Designing a minibinder for an AfsR/SARP family regulator

The starting design is a 67-residue minibinder: MKLSVKKLFKFLNNNDDILAAAQIYLYIKIKSNRKGDDDDDDDEELIEEIRKIIEKQFKELEKDVKQ

Its target is an AfsR/SARP family transcriptional regulator from Nocardiaceae, or possibly one domain of it: MLSDQSGPGGRGQVLRAPAGEPVVVALLGEIALRRDGALTALPGARSRLLLAALALRPGRSRSAQALIDEVWGEQPPRAPMNALHTQVSRLRAALPDGALEIGPAGYRLTLRADEVDLTRSAELLRRAREYRTAGDHAACLASIAEARALWRGEPGGDLPPGEVGAAPPLNPPRIRAPLFPPRKMRSAGPPPRPTARGPPRPAADHRLVRPATA

Predicted complex (target, then binder):
Amino acid sequence: MLSDQSGPGGRGQVLRAPAGEPVVVALLGEIALRRDGALTALPGARSRLLLAALALRPGRSRSAQALIDEVWGEQPPRAPMNALHTQVSRLRAALPDGALEIGPAGYRLTLRADEVDLTRSAELLRRAREYRTAGDHAACLASIAEARALWRGEPGGDLPPGEVGAAPPLNPPRIRAPLFPPRKMRSAGPPPRPTARGPPRPAADHRLVRPATA
Amino acid sequence: MKLSVKKLFKFLNNNDDILAAAQIYLYIKIKSNRKGDDDDDDDEELIEEIRKIIEKQFKELEKDVKQ
């Protein structure tokens, strides 16, 4: 079982690591959700995409069509609203009551900022700046360290095309994340686009089926 | 959400906000779930710039504490 460790780079003590505050949704690394007192990787690529799309901007409503587009791309299921409702129902059951609201403008996560690692990290960095302005350098550095510790790896690291499944055993680098591993994937291989003239389109691109110019 | 990658990059450069940077990073990862070939190189360059900006922000916060 993954008991959490984590060759955690050695911070195995629980002495009060950041308050044991209840991060409920974790996006800064593999997508995870708190269950039974622990963050647990969320199985299922569709569920991870849905949670990430909802938590990308906590507090903002997302329409059903936008979520369908983001979760299934250009291959929507035969009954897309039913499929979305099924996924939403699963997420609601795993989230605290009221944390996923459904209303006329769509679906919205209403979690507090300190319940999502993304916004908790941002709040900690904002506090670090306040401590710096006040001259409290020890609190500033502690807030930065706490914010950095929330970054367990590349944000959304198990979103597709990650295959599924098993939370990757994170046996990789020691520093679970130096924030991000260096990215050198510039399509080193044959990029199918030899010449993108500038950003081709400002609009969101949904081309799972783009034939790459068939 | 329909954001051009170039506008996201310009917004990020103007704000230096780690929250916005991580949101843009996640958006690009979600978008690449269904991308074709047209803007893969631009997306990868933008992701690398976002990563650099985030790391710079952590470093600058720590550096300012040292006087």
């Amino acid at each position: 079982m993954l008991s959490d460790q984590s060759g955690p780079g050695g911070r195995g003590q629980v002495l009060r690591a950041p308050a044991g505050e209840p991060v409920v949704v974790a996006l800064l690394g593999e997508i995870a959700l708190r269950r039974d007192g622990a963050l647990t990787a969320l199985p299922g690529a569709r569920s991870r995409l849905l949670l990430a799309a909802l938590a990308l901007r906590p507090g903002r409503s997302r329409s059903a069509q936008a979520l369908i587009d983001e979760v299934w791309g250009e291959q929507p299921p035969r009954a897309p609203m039913n499929a979305l409702h099924t996924q939403v129902s699963r997420l609601r059951a795993a989230l605290p009551d009221g944390a996923l609201e459904i209303g006329p403008a769509g679906y919205r996560l209403t979690l507090r900022a300190d319940e999502v690692d993304l916004t908790r990290s941002a709040e900690l960095l904002r506090r670090a700046r306040e401590y710096r302005t006040a001259g409290d350098h020890a609190a500033c550095l502690a807030s930065i360290a706490e914010a950095r510790a929330l970054w367990r790896g590349e944000p959304g690291g198990d979103l597709p095309p990650g295959e599924v499944g098993a939370a990757p055993p994170l046996n990789p680098p020691r520093i679970r994340a130096p924030l991000f591993p260096p990215r050198k994937m510039r399509s080193a291989g044959p990029p199918p686009r030899p010449t993108a003239r500038g950003p081709p389109r400002p609009a969101a691109d949904h081309r799972l089926v783009r034939p790459a110019t068939a | 959400m329909k954001l051009s990658v170039k506008k996201l990059f310009k917004f990020l450069n103007n704000n230096d906000d780690i929250l916005a940077a991580a949101q843009i990073y996640l958006y690009i990862k979600i978008k690449s779930n269904r991308k074709g070939d047209d803007d893969d190189d631009d997306d990868e360059e933008l992701i690398e710039e976002i990563r650099k900006i985030i790391e710079k922000q952590f470093k600058e916060l720590e550096k300012d504490v040292k006087q």

The binder rests mainly on its second and third helices. Helix 2 lays L19, A22, L26 and I30 across a hydrophobic surface that includes target L49, L56 and L118. Helix 3 sets F58 and L61 against target L125 and I144. All structures and outcomes here are computed predictions, untested by experiment.

Problem: Replacing I with M at position 30 would impair predicted recognition of the target. True?

Solution: Not true; predicted recognition stays about steady. In a shifted pose, this helix 2 residue keeps target L49 and A52 and trades E70 for A53. Either hydrophobic side chain seems to serve, and the starting design remains the incumbent, the best so far.

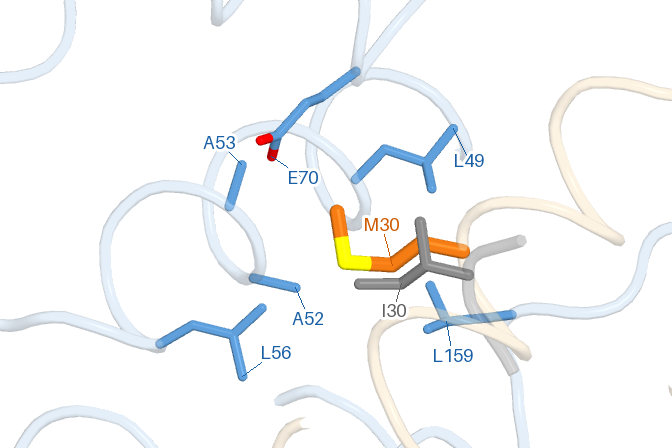
I to M at position 30, with the old side chain gray, the new one orange, and target residues including L49, A52 and A53 blue. In every panel, a dashed line is a polar contact in that particular model; the text goes by what most predictions agree on, which may be fewer bonds.

Problem: If F to I at position 58 went into the binder, would the modelled complex be more or less stable?

Solution: Less stable, by prediction. From helix 3, binder F58 reaches target L125, I144, A147, R148, W151 and L179. The candidate has no reliable pose, perhaps because isoleucine cannot fill the space the ring occupies.

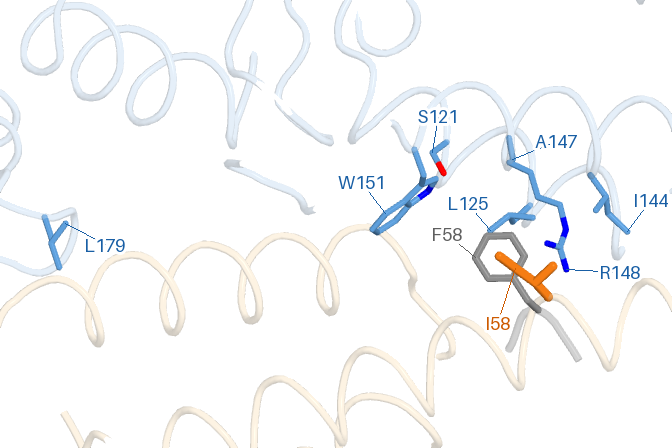
F to I at position 58, among target L125, I144, W151 and L179.

Problem: Determine whether predicted binding rises after N to Y at position 33.

Solution: No, it is predicted to stay roughly flat. Binder N33, ending helix 2, touches target L49 and P160 and hydrogen bonds to the E70 backbone. Tyrosine lies against target V164 instead as the pose shifts, apparently an even trade. The incumbent keeps N33.

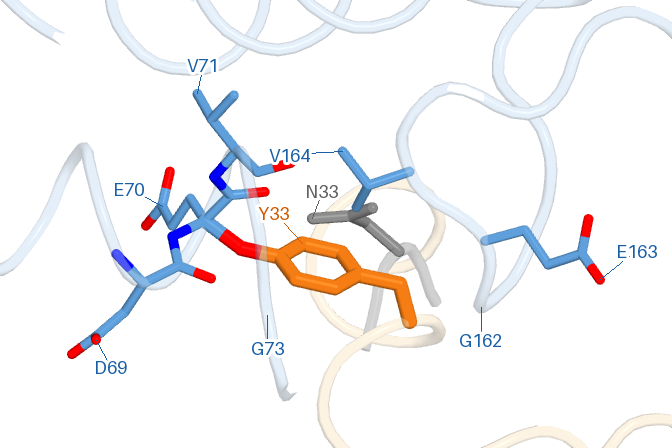
N to Y at position 33, near target E70 and V164.

Problem: D to N at position 16 would impair predicted recognition. True?

Solution: Not true; predicted recognition improves. Binder D16, in a loop, has no steady target contact, whereas N16 hydrogen bonds through its backbone to target R129. The pose shifts, bringing binder R51 against target P182 and binder E55 against target P178. Since the new bond uses the backbone, the neutral side chain may help indirectly by letting the loop settle differently. This candidate becomes the incumbent.

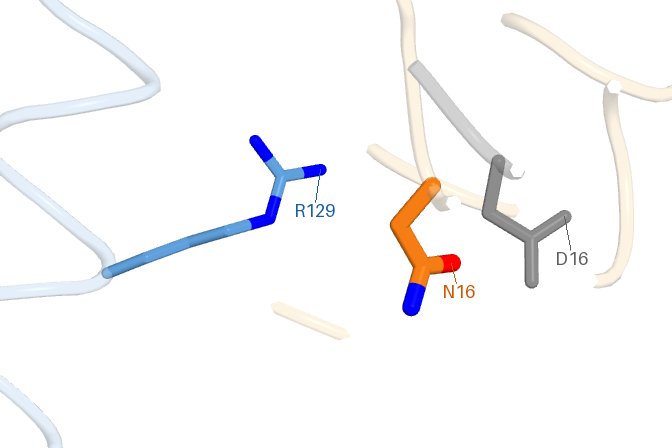
D to N at position 16, beside target R129.

Problem: With D to H at position 64, would the modelled complex be more or less stable?

Solution: It is predicted to be less stable. Binder D64, in the loop after helix 3, forms a salt bridge with target R132. Histidine offers no negative charge to that arginine, which may explain why the candidate cannot be placed with confidence.

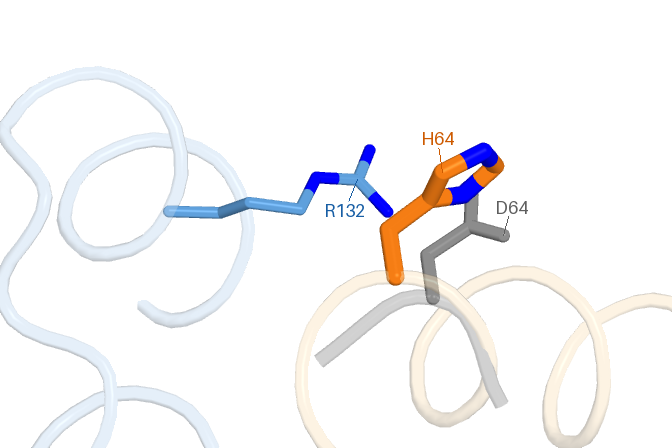
D to H at position 64, beside target R132.

Problem: Determine whether computed binding rises after L to Y at position 61.

Solution: No, computed binding falls sharply. Binder L61 on helix 3 nestles against target L125, R129 and I144. Tyrosine's larger ring and polar tip probably fit poorly there, though no dependable pose is available to confirm it.

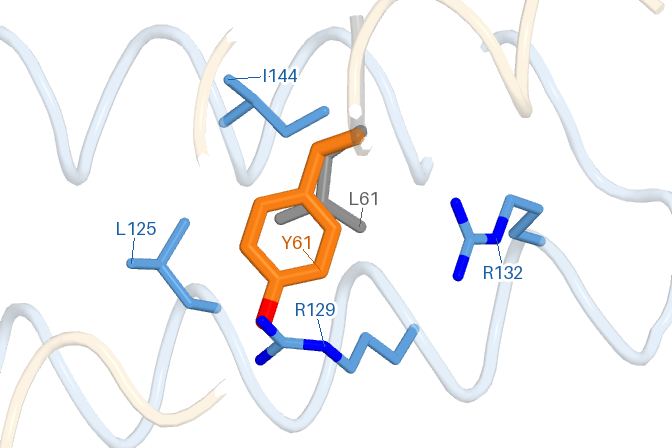
L to Y at position 61, among target L125, R129 and I144.

Problem: Together, D to S at position 41, E to L at position 45 and R to A at position 51 would impair predicted recognition. True?

Solution: True, predicted recognition suffers. Binder positions 41, in a loop, and 45, on helix 3, lack steady target contacts before and after. Binder R51 lies against target F180 and P182, while alanine only grazes L179. The pose shifts, and binder E44 loses its salt bridge to target R183. Shortening the arginine is a plausible cause, but the replacements are not tested separately.

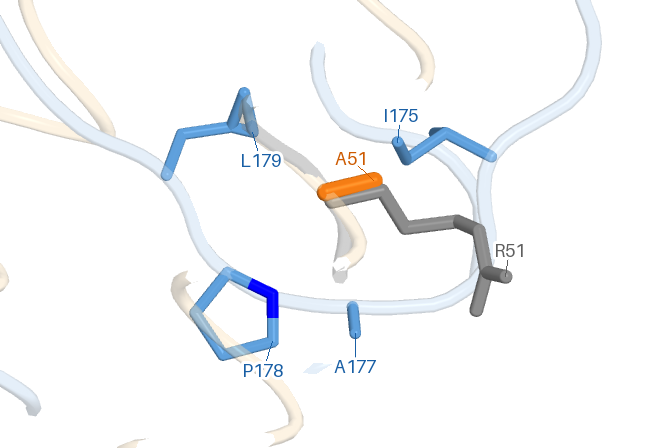
R to A at position 51, near target P178 and L179.

Problem: If L to R at position 19 went in, would the modelled complex be more or less stable?

Solution: Less stable, as computed. Binder L19 on helix 2 covers target L118, T119 and A122. Arginine brings a charge to this mostly nonpolar patch, a likely reason that no trustworthy pose emerges.

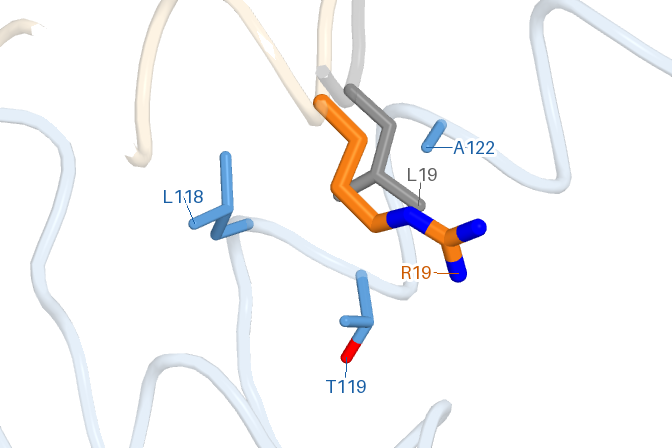
L to R at position 19, facing target L118, T119 and A122.

Problem: Determine whether predicted binding rises after I to R at position 18, Y to R at position 25 and L to V at position 26.

Solution: No, predicted binding falls steeply. On the incumbent's helix 2, I18 meets target L125, Y25 hydrogen bonds to target E154 and touches P155 and F180, and L26 meets target L27, L56 and P155. The candidate's placement is uncertain. Adding charge while removing hydrophobic bulk probably disrupts this face, though no single replacement can be blamed.

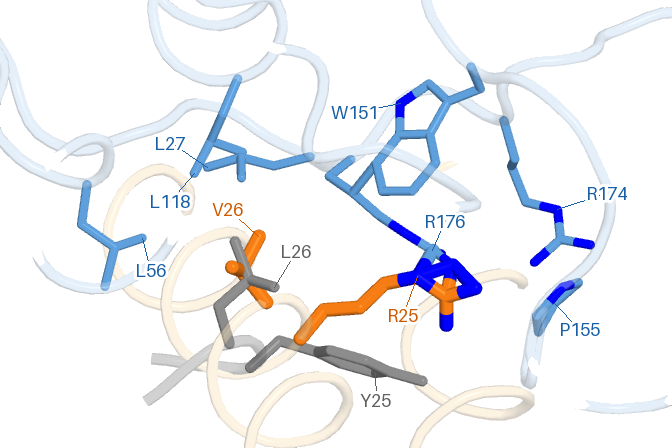
L to V at position 26 and Y to R at position 25, near target L27, L56 and P155.

Problem: K to L at position 29 would impair predicted recognition. True?

Solution: True, recognition is expected to weaken. Binder K29 on helix 2 forms a salt bridge with target E154 and a hydrogen bond to the G156 backbone. Leucine can make neither and yields no reliable pose. Those bonds seem to outweigh any repulsion between the lysine and nearby target R183.

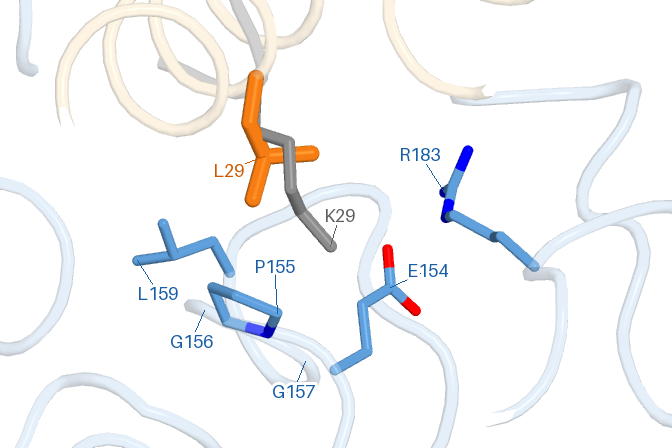
K to L at position 29, near target E154, G156 and R183.

Problem: With E to Q at position 55, would the modelled complex be more or less stable?

Solution: The prediction is less stable. Binder E55 on helix 3 rests on target P178 and L179 and hydrogen bonds to the L179 backbone. Glutamine is similar in shape yet leaves the pose unresolved, suggesting that the charged carboxylate matters.

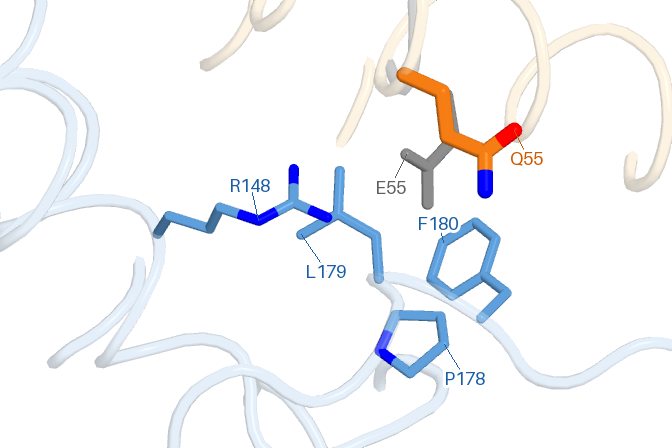
E to Q at position 55, beside target P178 and L179.

Problem: Determine whether computed binding rises after N to R at position 33.

Solution: No, computed binding drops greatly. Binder N33 touches target L49 and hydrogen bonds to the backbones of E70 and V71, whereas the candidate has no convincing pose. Tyrosine is tolerated here in the starting design, so size alone is an unlikely cause; positive charge near target R46 may contribute.

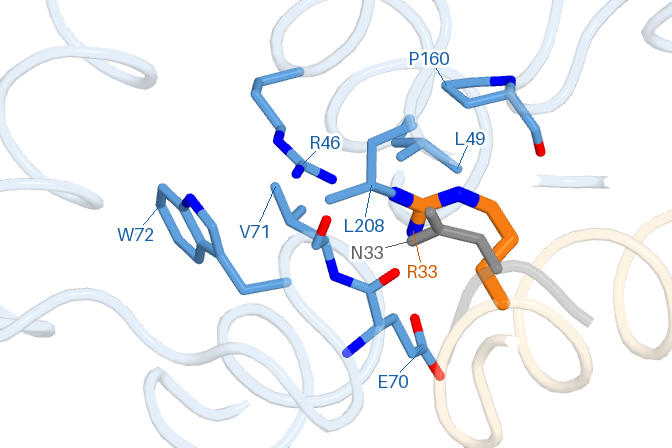
N to R at position 33, near target R46, L49, E70 and V71.

Problem: E to M at position 55 would impair predicted recognition. True?

Solution: True, predicted recognition declines. Methionine could in principle lie against target P178 and L179, but it is a poor substitute in the hydrogen bond to the L179 backbone, and its pose is uncertain. As with glutamine, losing the carboxylate appears costly.

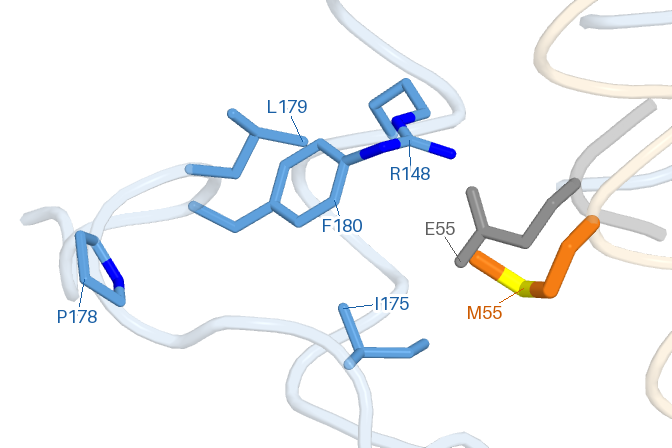
E to M at position 55, near target P178, L179 and F180.

Problem: If I to L at position 47 went in, would the modelled complex be more or less stable?

Solution: Far more stable, by prediction. Binder I47 on helix 3 has no steady target contact, while L47 leans against target R183. Leucine branches farther from the backbone, which may improve its reach and favor the helix. Binder F58 also loses touch with target A147, so contacts alone hardly explain so large a gain. This candidate becomes the incumbent, with N16 carried along.

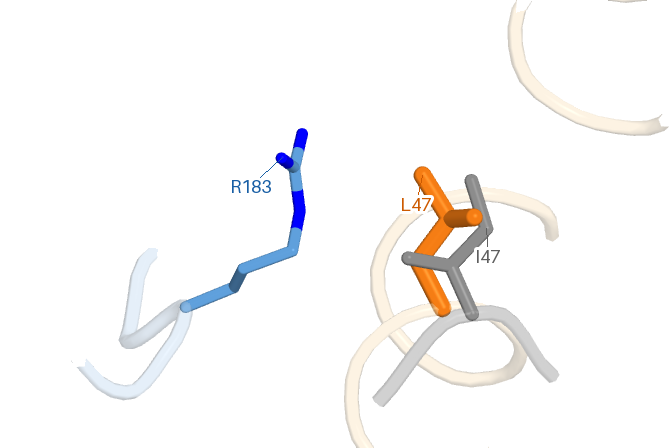
I to L at position 47, beside target R183.

Problem: Determine whether predicted binding rises after L to N at position 61.

Solution: No, it is predicted to fall. Leucine sits against target L125 and I144, while asparagine merely brushes R132 and I144 in a shifted pose. A small polar side chain seems to leave this hydrophobic patch poorly covered.

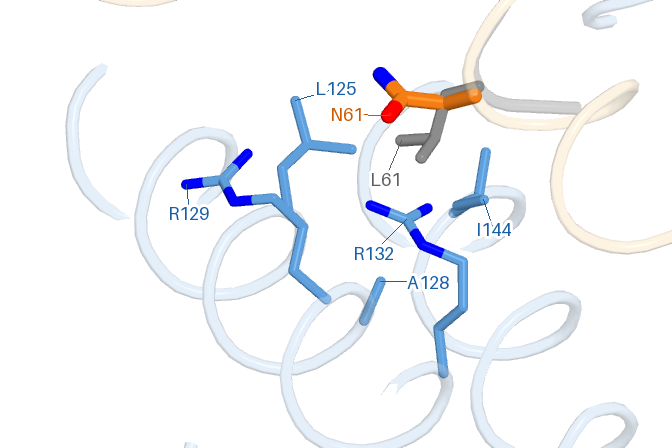
L to N at position 61, among target L125, R132 and I144.

Problem: Y to K at position 27 would impair predicted recognition. True?

Solution: Not true; predicted recognition changes little. Both side chains reach target L56 from helix 2. Lysine adds a like charge near target R57, while binder F58 regains target A147 as the pose shifts. These effects may be small or may cancel, and the incumbent keeps Y27.

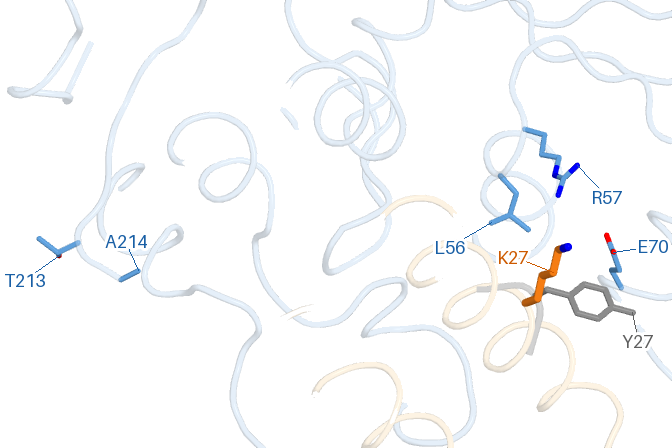
Y to K at position 27, beside target L56 and R57.

Problem: With A to L at position 22, Q to R at position 23 and N to A at position 33, would the modelled complex be more or less stable?

Solution: More stable, as computed. On helix 2, binder L22 adds target L28 and L118 to alanine's contact with W151. Binder R23 keeps glutamine's hydrogen bond to the target L56 backbone and also lies against R57, despite their like charges. Binder A33 gives up target L49 and a bond to the V71 backbone for contact with L159 and P160. Fuller hydrophobic packing in the shifted pose may explain the gain, but no replacement can be credited alone. All three enter the incumbent.

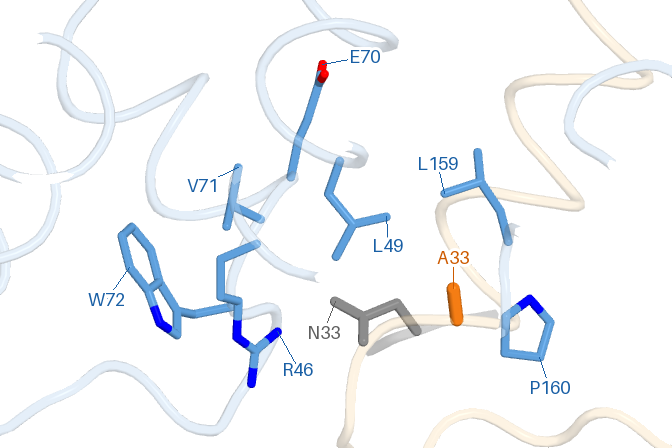
N to A at position 33, near target L49, V71, L159 and P160.

Problem: Determine whether computed binding rises after L to H at position 61.

Solution: No, computed binding falls. Binder L61 now touches target L125, A128, R129 and I144, and its backbone bonds to R132. Histidine keeps only I144, and as the pose shifts binder F58 loses that same target residue. A polar ring apparently fits less well than leucine.

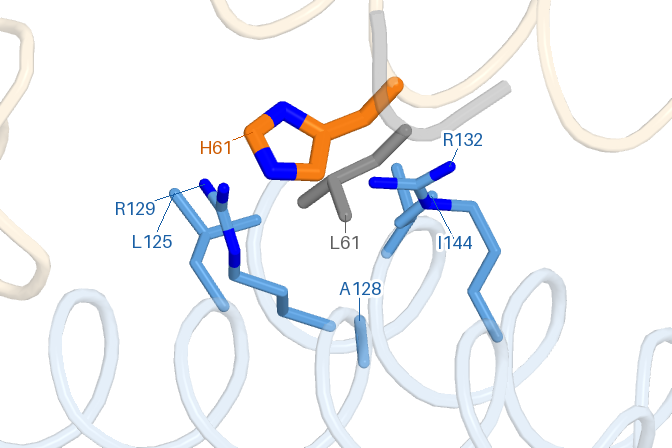
L to H at position 61, among target L125, A128, R129 and I144.

The best design overall carries N16, L22, R23, A33 and L47. It has a confidently modelled interface and is predicted to bind far better than the start.

Its sequence is: MKLSVKKLFKFLNNNNDILAALRIYLYIKIKSARKGDDDDDDDEELLEEIRKIIEKQFKELEKDVKQ

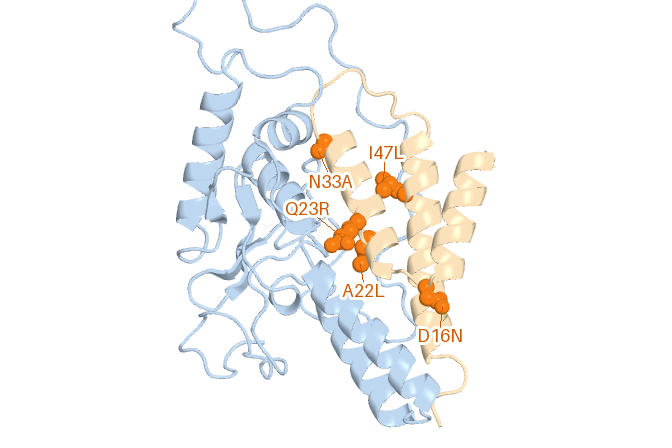
The whole final complex, with the target pale blue, the binder pale orange and side chains that differ from the start as orange spheres.

The predictions favor a binder with two closely fitting hydrophobic helix faces. Helix 2 offers L19, supported by I18, L22, Y25 and L26, which are tested only in groups. Helix 3 does best with the aromatic F58 and with leucine at positions 47 and 61. Around this core, the favored polar residues are K29 opposite target E154, E55 at the backbone of target L179, D64 near target R132, and a neutral asparagine at position 16.

Binder positions 27 and 30 have some latitude, accepting lysine and methionine respectively. Position 33 tolerates tyrosine, and alanine there does well alongside L22 and R23. The predictions argue against arginine at 19 or 33, isoleucine at 58, polar or aromatic side chains at 61, and removing the charge at 29, 55 or 64. Less certainly, they also favor keeping the long side chain of binder R51 against target F180.